# Recognition of the helical surface of FliT by a minibinder

An arginine stood at the edge of the binding site on the flagellar protein FliT from Pseudoalteromonas, placing a positive charge beside a long stretch of leucine, isoleucine, methionine and phenylalanine. A 67-residue minibinder was modelled against this surface.

Target sequence: MSAELAHIEATLNKLDAACQAGELEEAQCLFIQIDKQLRTTLTADVLADSEQAQQSALVIFNHIQSIMSQLQQEKSAVAKELSQVIGNKKKIKAYKNI

Starting binder: QTVEEMAAEVKARLESLLANNPGDAEELDAILDLLDATLMMELGELDRYFDRHRKDAAGEPDPENPD

In silico complex, binder last:
């Protein structure tokens, strides 16, 4: 149980890094690994029999949600930064034309 | 439905499953299927995001940016 949970968290950390780096082929492979690890480790029978496994499931899913939230913030931040650069280019050109 | 909304739904359904019937294999499978859909949607958004910004960073086609 502990070793399997540690392996899931290690895979999530690799997924986070791959998504941040834009290594999307690796990210897809890691998504497949996460799905397999979750379905083999956190089964309904294990969850029914172990409160500790239930808590571990909550921790793992919170980590997944945190990764998704962080990626959304980064996507929003880059889009905002690029919009500001384009706007500044238009202001500079208008100024020079005066 | 956004990826963030789907992720929140996955977590909420897991919390409800654990509170009500942690042995419900059908609901657990549905939760994991939704998670898989969420992750695949995120991958698609990232692919479009990196492709879009790759093109923008190359400066194509901006006739007002002569170098």
């Amino acid at each position: 149980m502990s070793a399997e949970l540690a392996h899931i968290e290690a895979t999530l950390n690799k997924l986070d890094a791959a998504c941040q780096a834009g290594e999307l082929e690796e990210a897809q492979c890691l998504f497949i690994q996460i799905d397999k690890q979750l379905r083999t480790t956190l089964t309904a029978d294990v969850l029914a029999d172990s409160e500790q496994a239930q808590q571990s499931a909550l921790v793992i899913f919170n980590h997944i949600q945190s990764i998704m939230s962080q990626l959304q913030q980064e996507k929003s931040a880059v889009a905002k930064e690029l919009s500001q650069v384009i706007g500044n280019k238009k202001k500079i050109k208008a100024y020079k034309n005066i | 439905q956004t990826v963030e909304e789907m992720a929140a739904e996955v977590k909420a359904r897991l919390e409800s499953l654990l509170a009500n019937n942690p042995g419900d294999a059908e609901e657990l499978d549905a939760i994991l299927d939704l998670l898989d859909a969420t992750l695949m949607m995120e991958l698609g958004e990232l692919d479009r995001y990196f492709d879009r910004h790759r093109k923008d960073a190359a400066g194509e086609p901006d006739p007002e940016n002569p170098d």

All structures and binding outcomes here were estimated by computation, and none was measured.

The binder's first helix lay against the target's Leu58 and Phe61, while its second ran from the arginine, Arg39, past FliT's Phe31 and Met68 to Val78. Each mutant was made from the baseline, the best design up to that point, and compared with it. Replacements were carried forward only when a mutant came out ahead.

## The arginine edge

The first mutant combined E4N with L32E and came out behind in the prediction. The binder's Leu32 had rested against the target's Leu38 and Arg39. Glutamate formed a salt bridge with the arginine but lost the leucine, and the pose shifted, suggesting that an ion pair was a poor exchange for nonpolar contact. Binder position 4 stayed marginal.

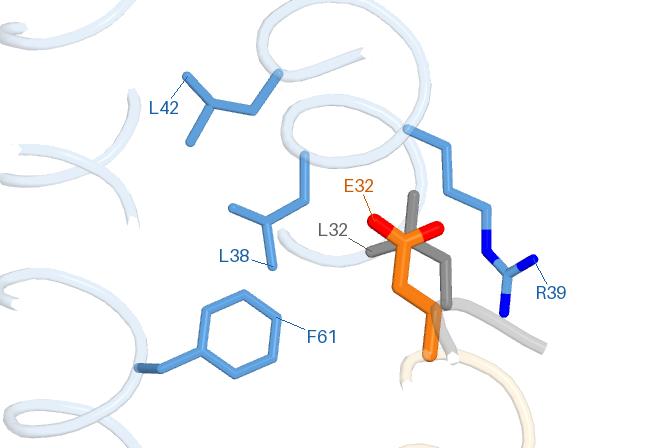
L32E is shown with the old side chain in gray, the new one in orange, and the target's Leu38, Arg39, Leu42 and Phe61 in blue. In every panel, a dashed line is a polar contact in that particular model; the text counts only contacts that most of the models share.

L32D with M40F was predicted to be severely damaging. Aspartate also lost the target's Leu38, and gained no salt bridge. The binder's Phe40 met FliT's Gln28, Phe31 and Ile32, where methionine had made only glancing contact. An uncompensated charge at position 32 was a plausible cause, although the new ring could have contributed.

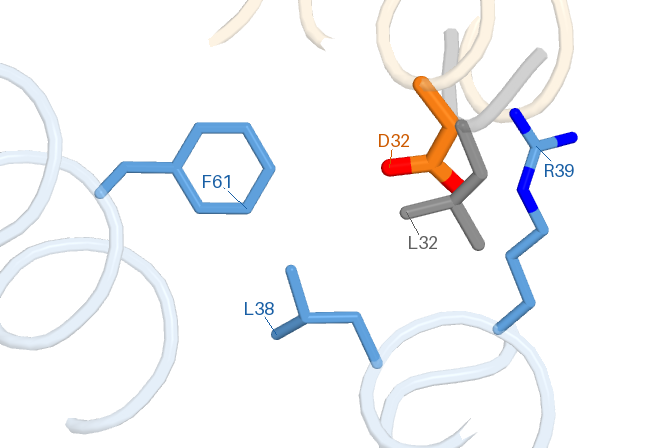
L32D is shown beside the target's Leu38, Arg39 and Phe61.

## Along the second helix

The mutant carrying L46F and Y49I fell behind in the prediction. At binder position 46, phenylalanine kept the target's Leu24 and Lys75 but lost Cys19 and Leu71, perhaps because a flat ring fitted less well than a branched chain. Isoleucine at 49 gave up the tyrosine's contact with FliT's Val78.

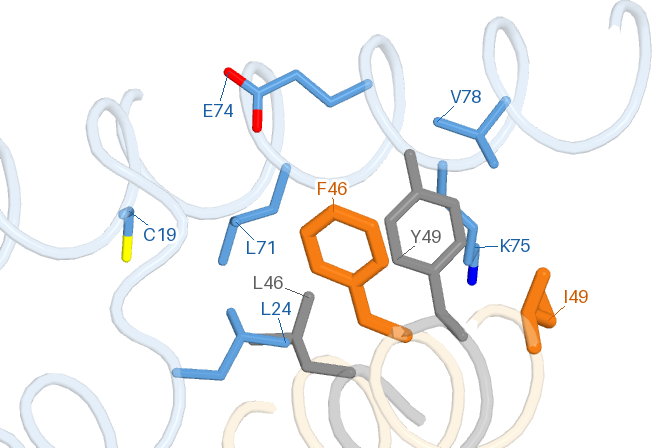
L46F and Y49I appear among the target's Cys19, Leu24, Leu71, Lys75 and Val78.

G23Y and H53W together came out far behind in the prediction. Both added contact where there had been little: tyrosine with the target's Ala48, tryptophan with its Glu81 and Leu82. However, the pose shifted, and the binder's Pro22 left FliT's Leu47 and Gln54. Either bulky group, or the loss of a flexible loop glycine, may have unsettled the fit.

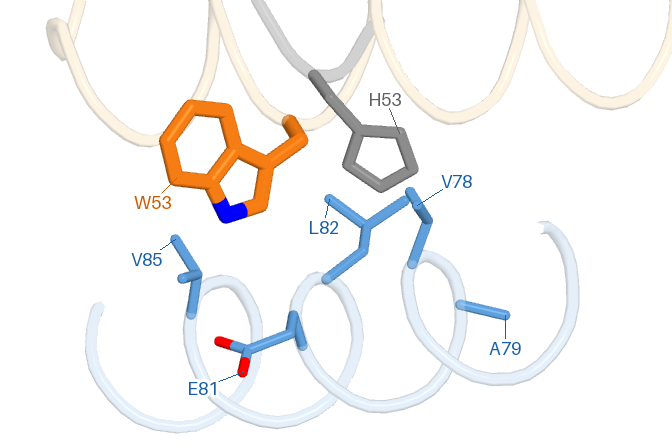
H53W is shown near the target's Val78, Glu81, Leu82 and Val85.

D56M with N65D was predicted to be tolerated, without advantage. Neither original binder residue had held a steady contact. Methionine, late in the second helix, reached the target's Leu82, Val85 and Ile86, while the aspartate in the tail only grazed FliT. Losses elsewhere, including the salt bridge from binder Glu42 to target Lys75, may have offset the gain.

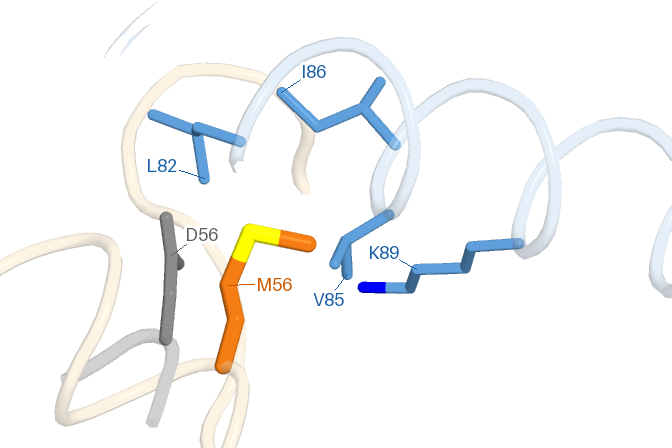
D56M appears with the target's Leu82, Val85, Ile86 and Lys89.

E42A alone was predicted to be damaging. The binder's glutamate had lain against the target's Met68 and Leu71 and paired with Lys75. Alanine merely brushed Leu71 and Gln72, and the pose shifted. In this baseline, the longer side chain apparently helped to seat the helix.

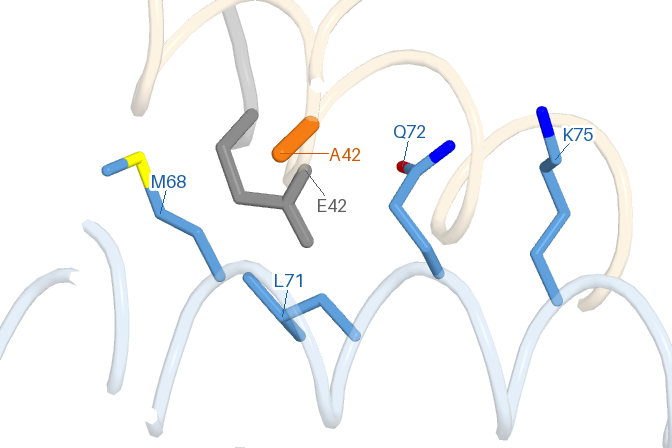
E42A is shown opposite the target's Met68, Leu71, Gln72 and Lys75.

## The central pocket and the surface around FliT's Leu82

L39F with Y49V came out ahead in the prediction and became the baseline. The binder's Leu39 had touched the target's Phe31 and Met68. Phenylalanine kept both and extended to Leu15, Ile64, Ile67 and Leu71, while valine at 49 preserved contact with FliT's Lys75 and Val78. Better filling of a hydrophobic pocket was the likeliest explanation, though neither replacement was tested alone.

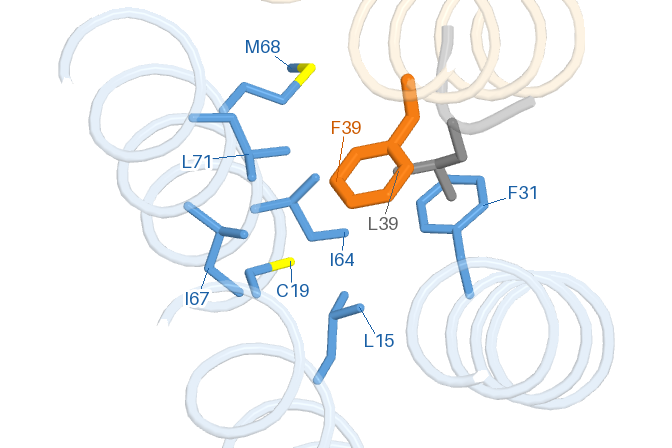
L39F is shown among the target's Leu15, Phe31, Ile64, Ile67, Met68 and Leu71.

The single replacement D56V was predicted to be advantageous and was carried forward. In the new baseline, the binder's Asp56 had leaned on the target's Leu82. Valine added Val85 and a backbone hydrogen bond to Lys89, and probably suited this nonpolar patch better than a carboxylate. Methionine had brought no gain in its earlier pairing, so shape or context seemed to matter too.

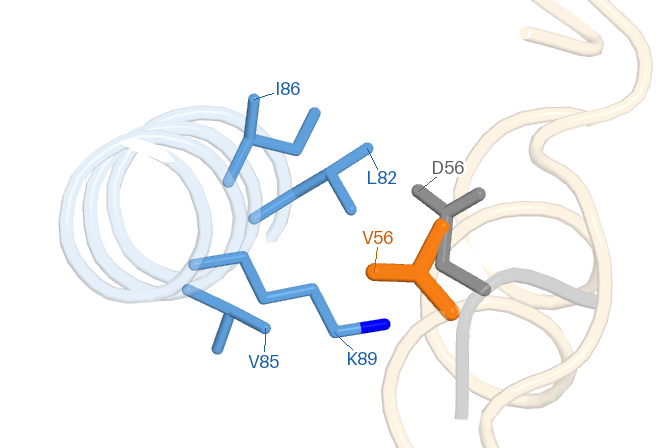
D56V appears beside the target's Leu82, Val85, Ile86 and Lys89.

G23D with H53L drew level with the baseline in the prediction. Aspartate, like glycine, only skimmed the target's Ala44 and Ala48. The binder's His53 had by now settled against FliT's Val78, Glu81 and Leu82, and leucine covered the same surface without the hydrogen bond to Glu81.

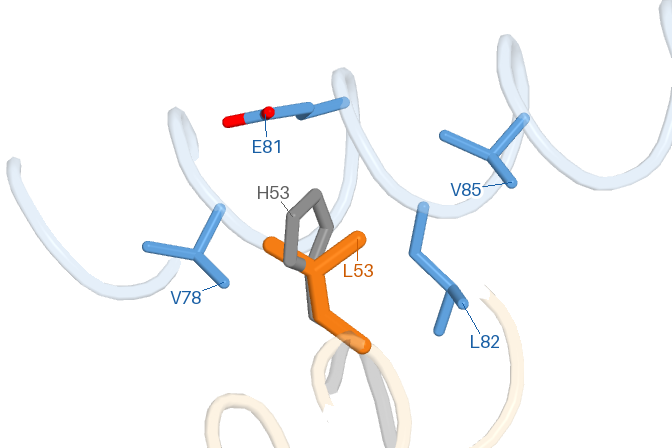
H53L is shown with the target's Val78, Glu81, Leu82 and Val85.

## The connecting loop and the flanks of the pocket

D24E combined with L43Y came out far behind in the prediction. The binder's Leu43 had fitted against the target's Ala27 and Gln28, while its loop residue Asp24 scarcely reached Ala44. The mutant could not be placed reliably on FliT, so crowding by the larger tyrosine remained a conjecture.

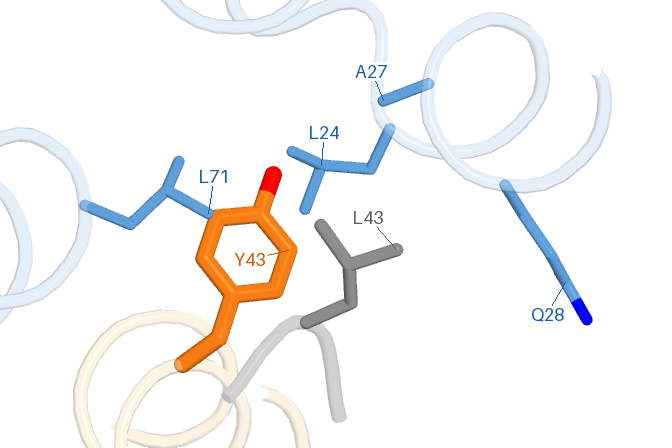
L43Y, laid onto the earlier design's pose, is shown near the target's Leu24, Ala27, Gln28 and Leu71.

Pairing D24M with T38M was predicted to be highly damaging. Binder position 24 still grazed the target's Ala44, and position 38 still met Met68. The binder's Phe39 lost FliT's Ile64 and its Val49 lost Lys75, although Glu42 regained its salt bridge. These modest changes did not explain so large a setback.

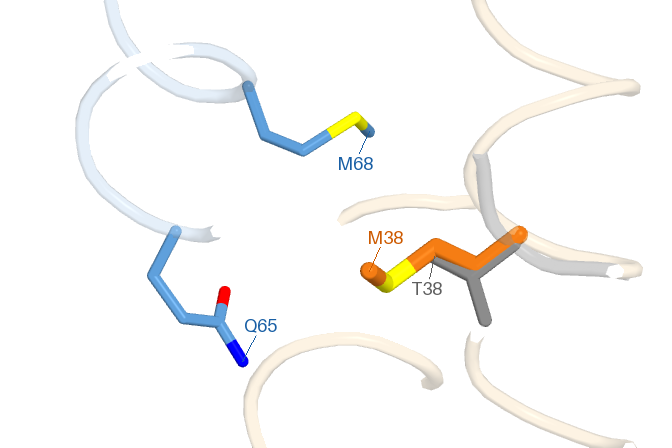
T38M appears next to the target's Gln65 and Met68.

H53M left the prediction essentially unchanged. Methionine retained the histidine's contacts with the target's Val78, Glu81 and Leu82 but not its hydrogen bond. As with leucine, that bond seemed dispensable, as exposed polar interactions often are when water competes for them.

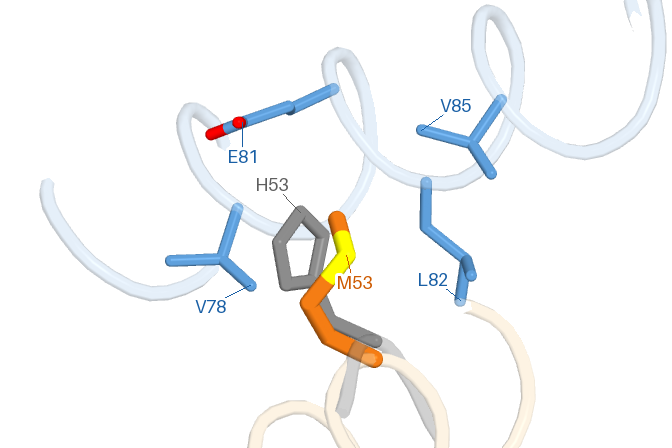
H53M is shown against the target's Val78, Glu81, Leu82 and Val85.

L35Q was predicted to be tolerated. Glutamine in the binder's second helix lost the target's Phe31 but stayed against Phe61 and Ile64, and the salt bridge from binder Glu42 to target Lys75 returned. The methylene groups of this uncharged side chain may have stood in for part of the leucine.

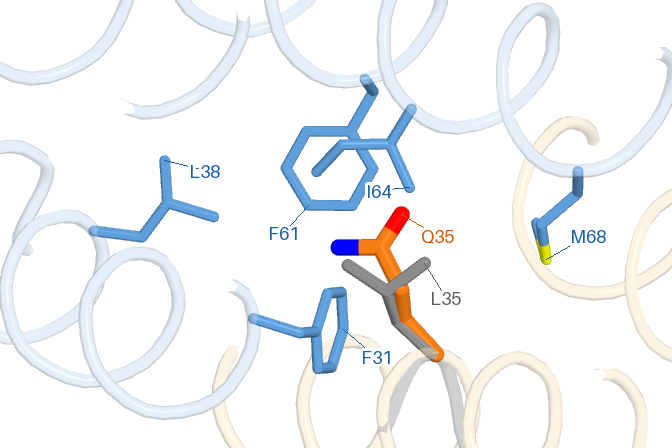
L35Q appears among the target's Phe31, Leu38, Phe61 and Ile64.

The mutant with L32Y and M40L came out about even in the prediction. Tyrosine kept the leucine's contacts with the target's Leu38, Arg39 and Phe61 and hydrogen-bonded to the backbone of Leu38 and Leu42. Leucine at binder position 40 held FliT's Gln28 but lost Ile32. Unlike the acids tried at position 32, tyrosine offered a broad nonpolar face, which may explain its acceptance.

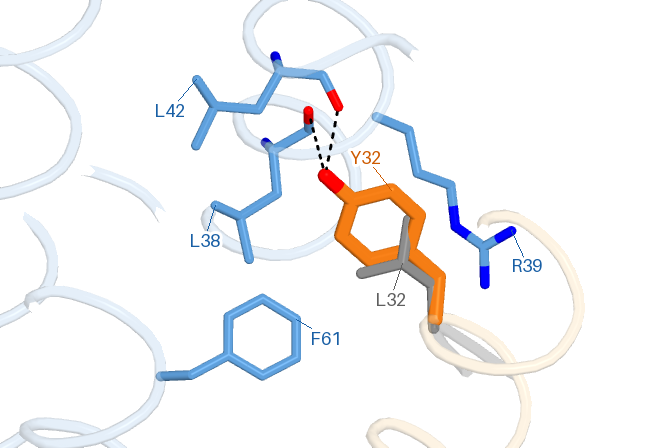
L32Y is shown with the target's Leu38, Arg39, Leu42 and Phe61.

## The rims of the interface

L14V with L28I was predicted to be neutral. Valine in the binder's first helix kept the target's Phe61 but lost Leu58, and isoleucine in the second kept Ala44 and Leu47 but lost Thr43. Neighbouring contacts also thinned, suggesting some slack at this end of the interface.

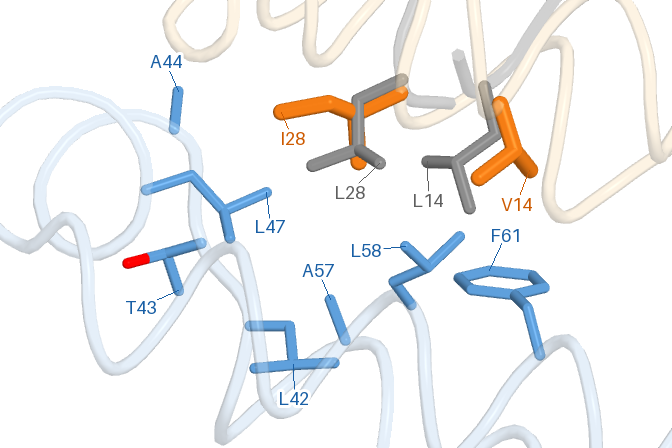
L14V and L28I appear near the target's Thr43, Ala44, Leu47, Leu58 and Phe61.

E42A together with F50K came out ahead in the prediction, and both entered the baseline. Alanine kept the target's Leu71 and gave up Gln72, which the binder's Val3 now met. Lysine kept FliT's Val78 but shed the phenylalanine's contacts with Leu24 and Glu74. The contacts did not readily explain the gain. Since E42A had earlier been unfavorable alone, either Lys50 outweighed its cost or the intervening replacements, perhaps Phe39, had made the glutamate unnecessary.

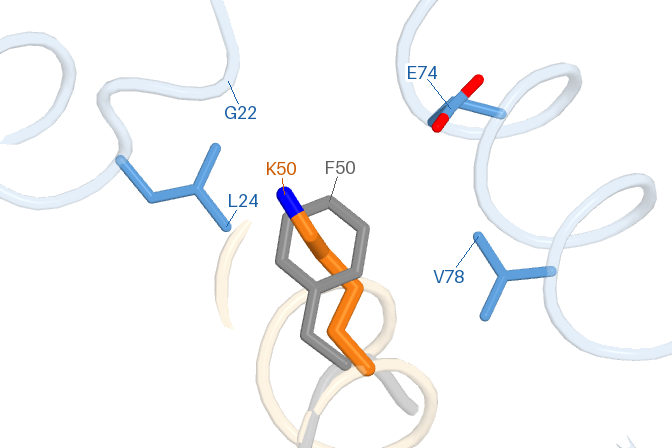
F50K is shown beside the target's Gly22, Leu24, Glu74 and Val78.

D24E with E60L was predicted to be tolerated, with no gain. Before and after, these binder loop positions only brushed the target's Ala44 and Lys89, respectively. The result pointed to L43Y as the likelier source of damage in the earlier mutant containing D24E.

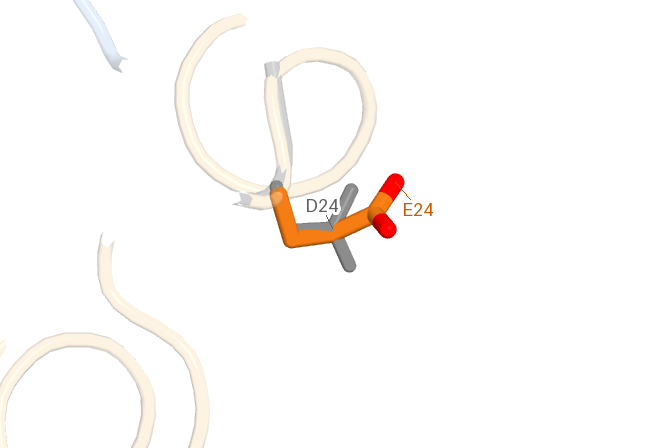
D24E is shown with no target residue close enough to be drawn.

E45G with D62K came out neither ahead nor behind in the prediction. Glycine removed a salt bridge to the target's Lys75 and a hydrogen bond to Gln72, though the binder's Glu4 gained a bond to that glutamine, possibly in compensation. Lysine in the tail lost the aspartate's faint contact with FliT's Ile86.

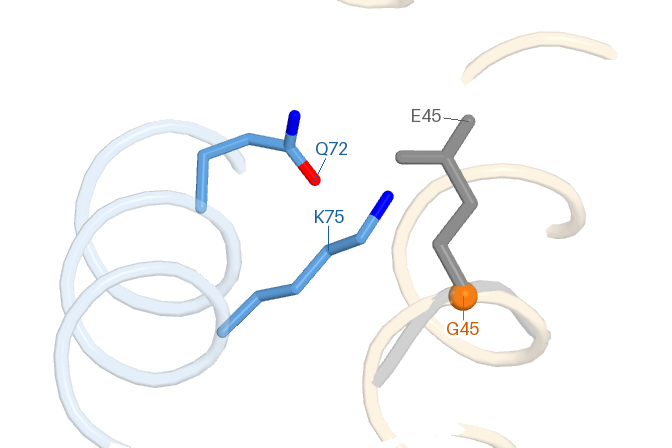
E45G appears opposite the target's Gln72 and Lys75.

## The interface as a whole

The best design carried L39F, E42A, Y49V, F50K and D56V. It came out far ahead of the start in the prediction, with a confidently modelled interface.

Final binder: QTVEEMAAEVKARLESLLANNPGDAEELDAILDLLDATFMMALGELDRVKDRHRKVAAGEPDPENPD

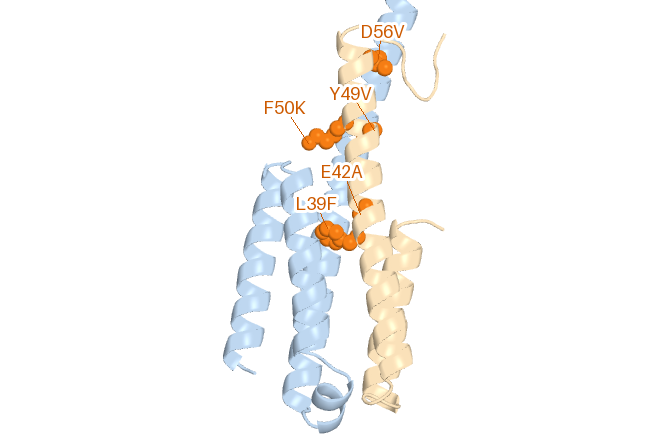
The final complex is shown with the target in pale blue, the binder in pale orange, and the side chains that differ from the start as orange spheres.

The predictions favored a largely nonpolar stripe along the binder's second helix. At its centre, phenylalanine at 39 filled the pocket lined by FliT's Leu15, Phe31, Ile64, Ile67, Met68 and Leu71. At one end, leucine or tyrosine at 32 covered the target's Leu38 and Phe61, while the binder's Asp29 and Asp33, never varied, paired with Arg39. At the other, valine at 56 suited FliT's Leu82 and Val85. Between them, the favored binder kept leucines at 43 and 46, with valine at 49 and the combination of Ala42 and Lys50. Position 53 accepted histidine, leucine or methionine, and the polar bonds from 45 and 53 appeared optional.

The predictions disfavored mutants with an acid at binder position 32, an aromatic ring at 43 or 46, large rings at both 23 and 53, or methionines at both 24 and 38, although each warning rested on paired replacements. Overall, they favored filling the central pocket and matching the nonpolar patches at either end over adding bulk along the flanks.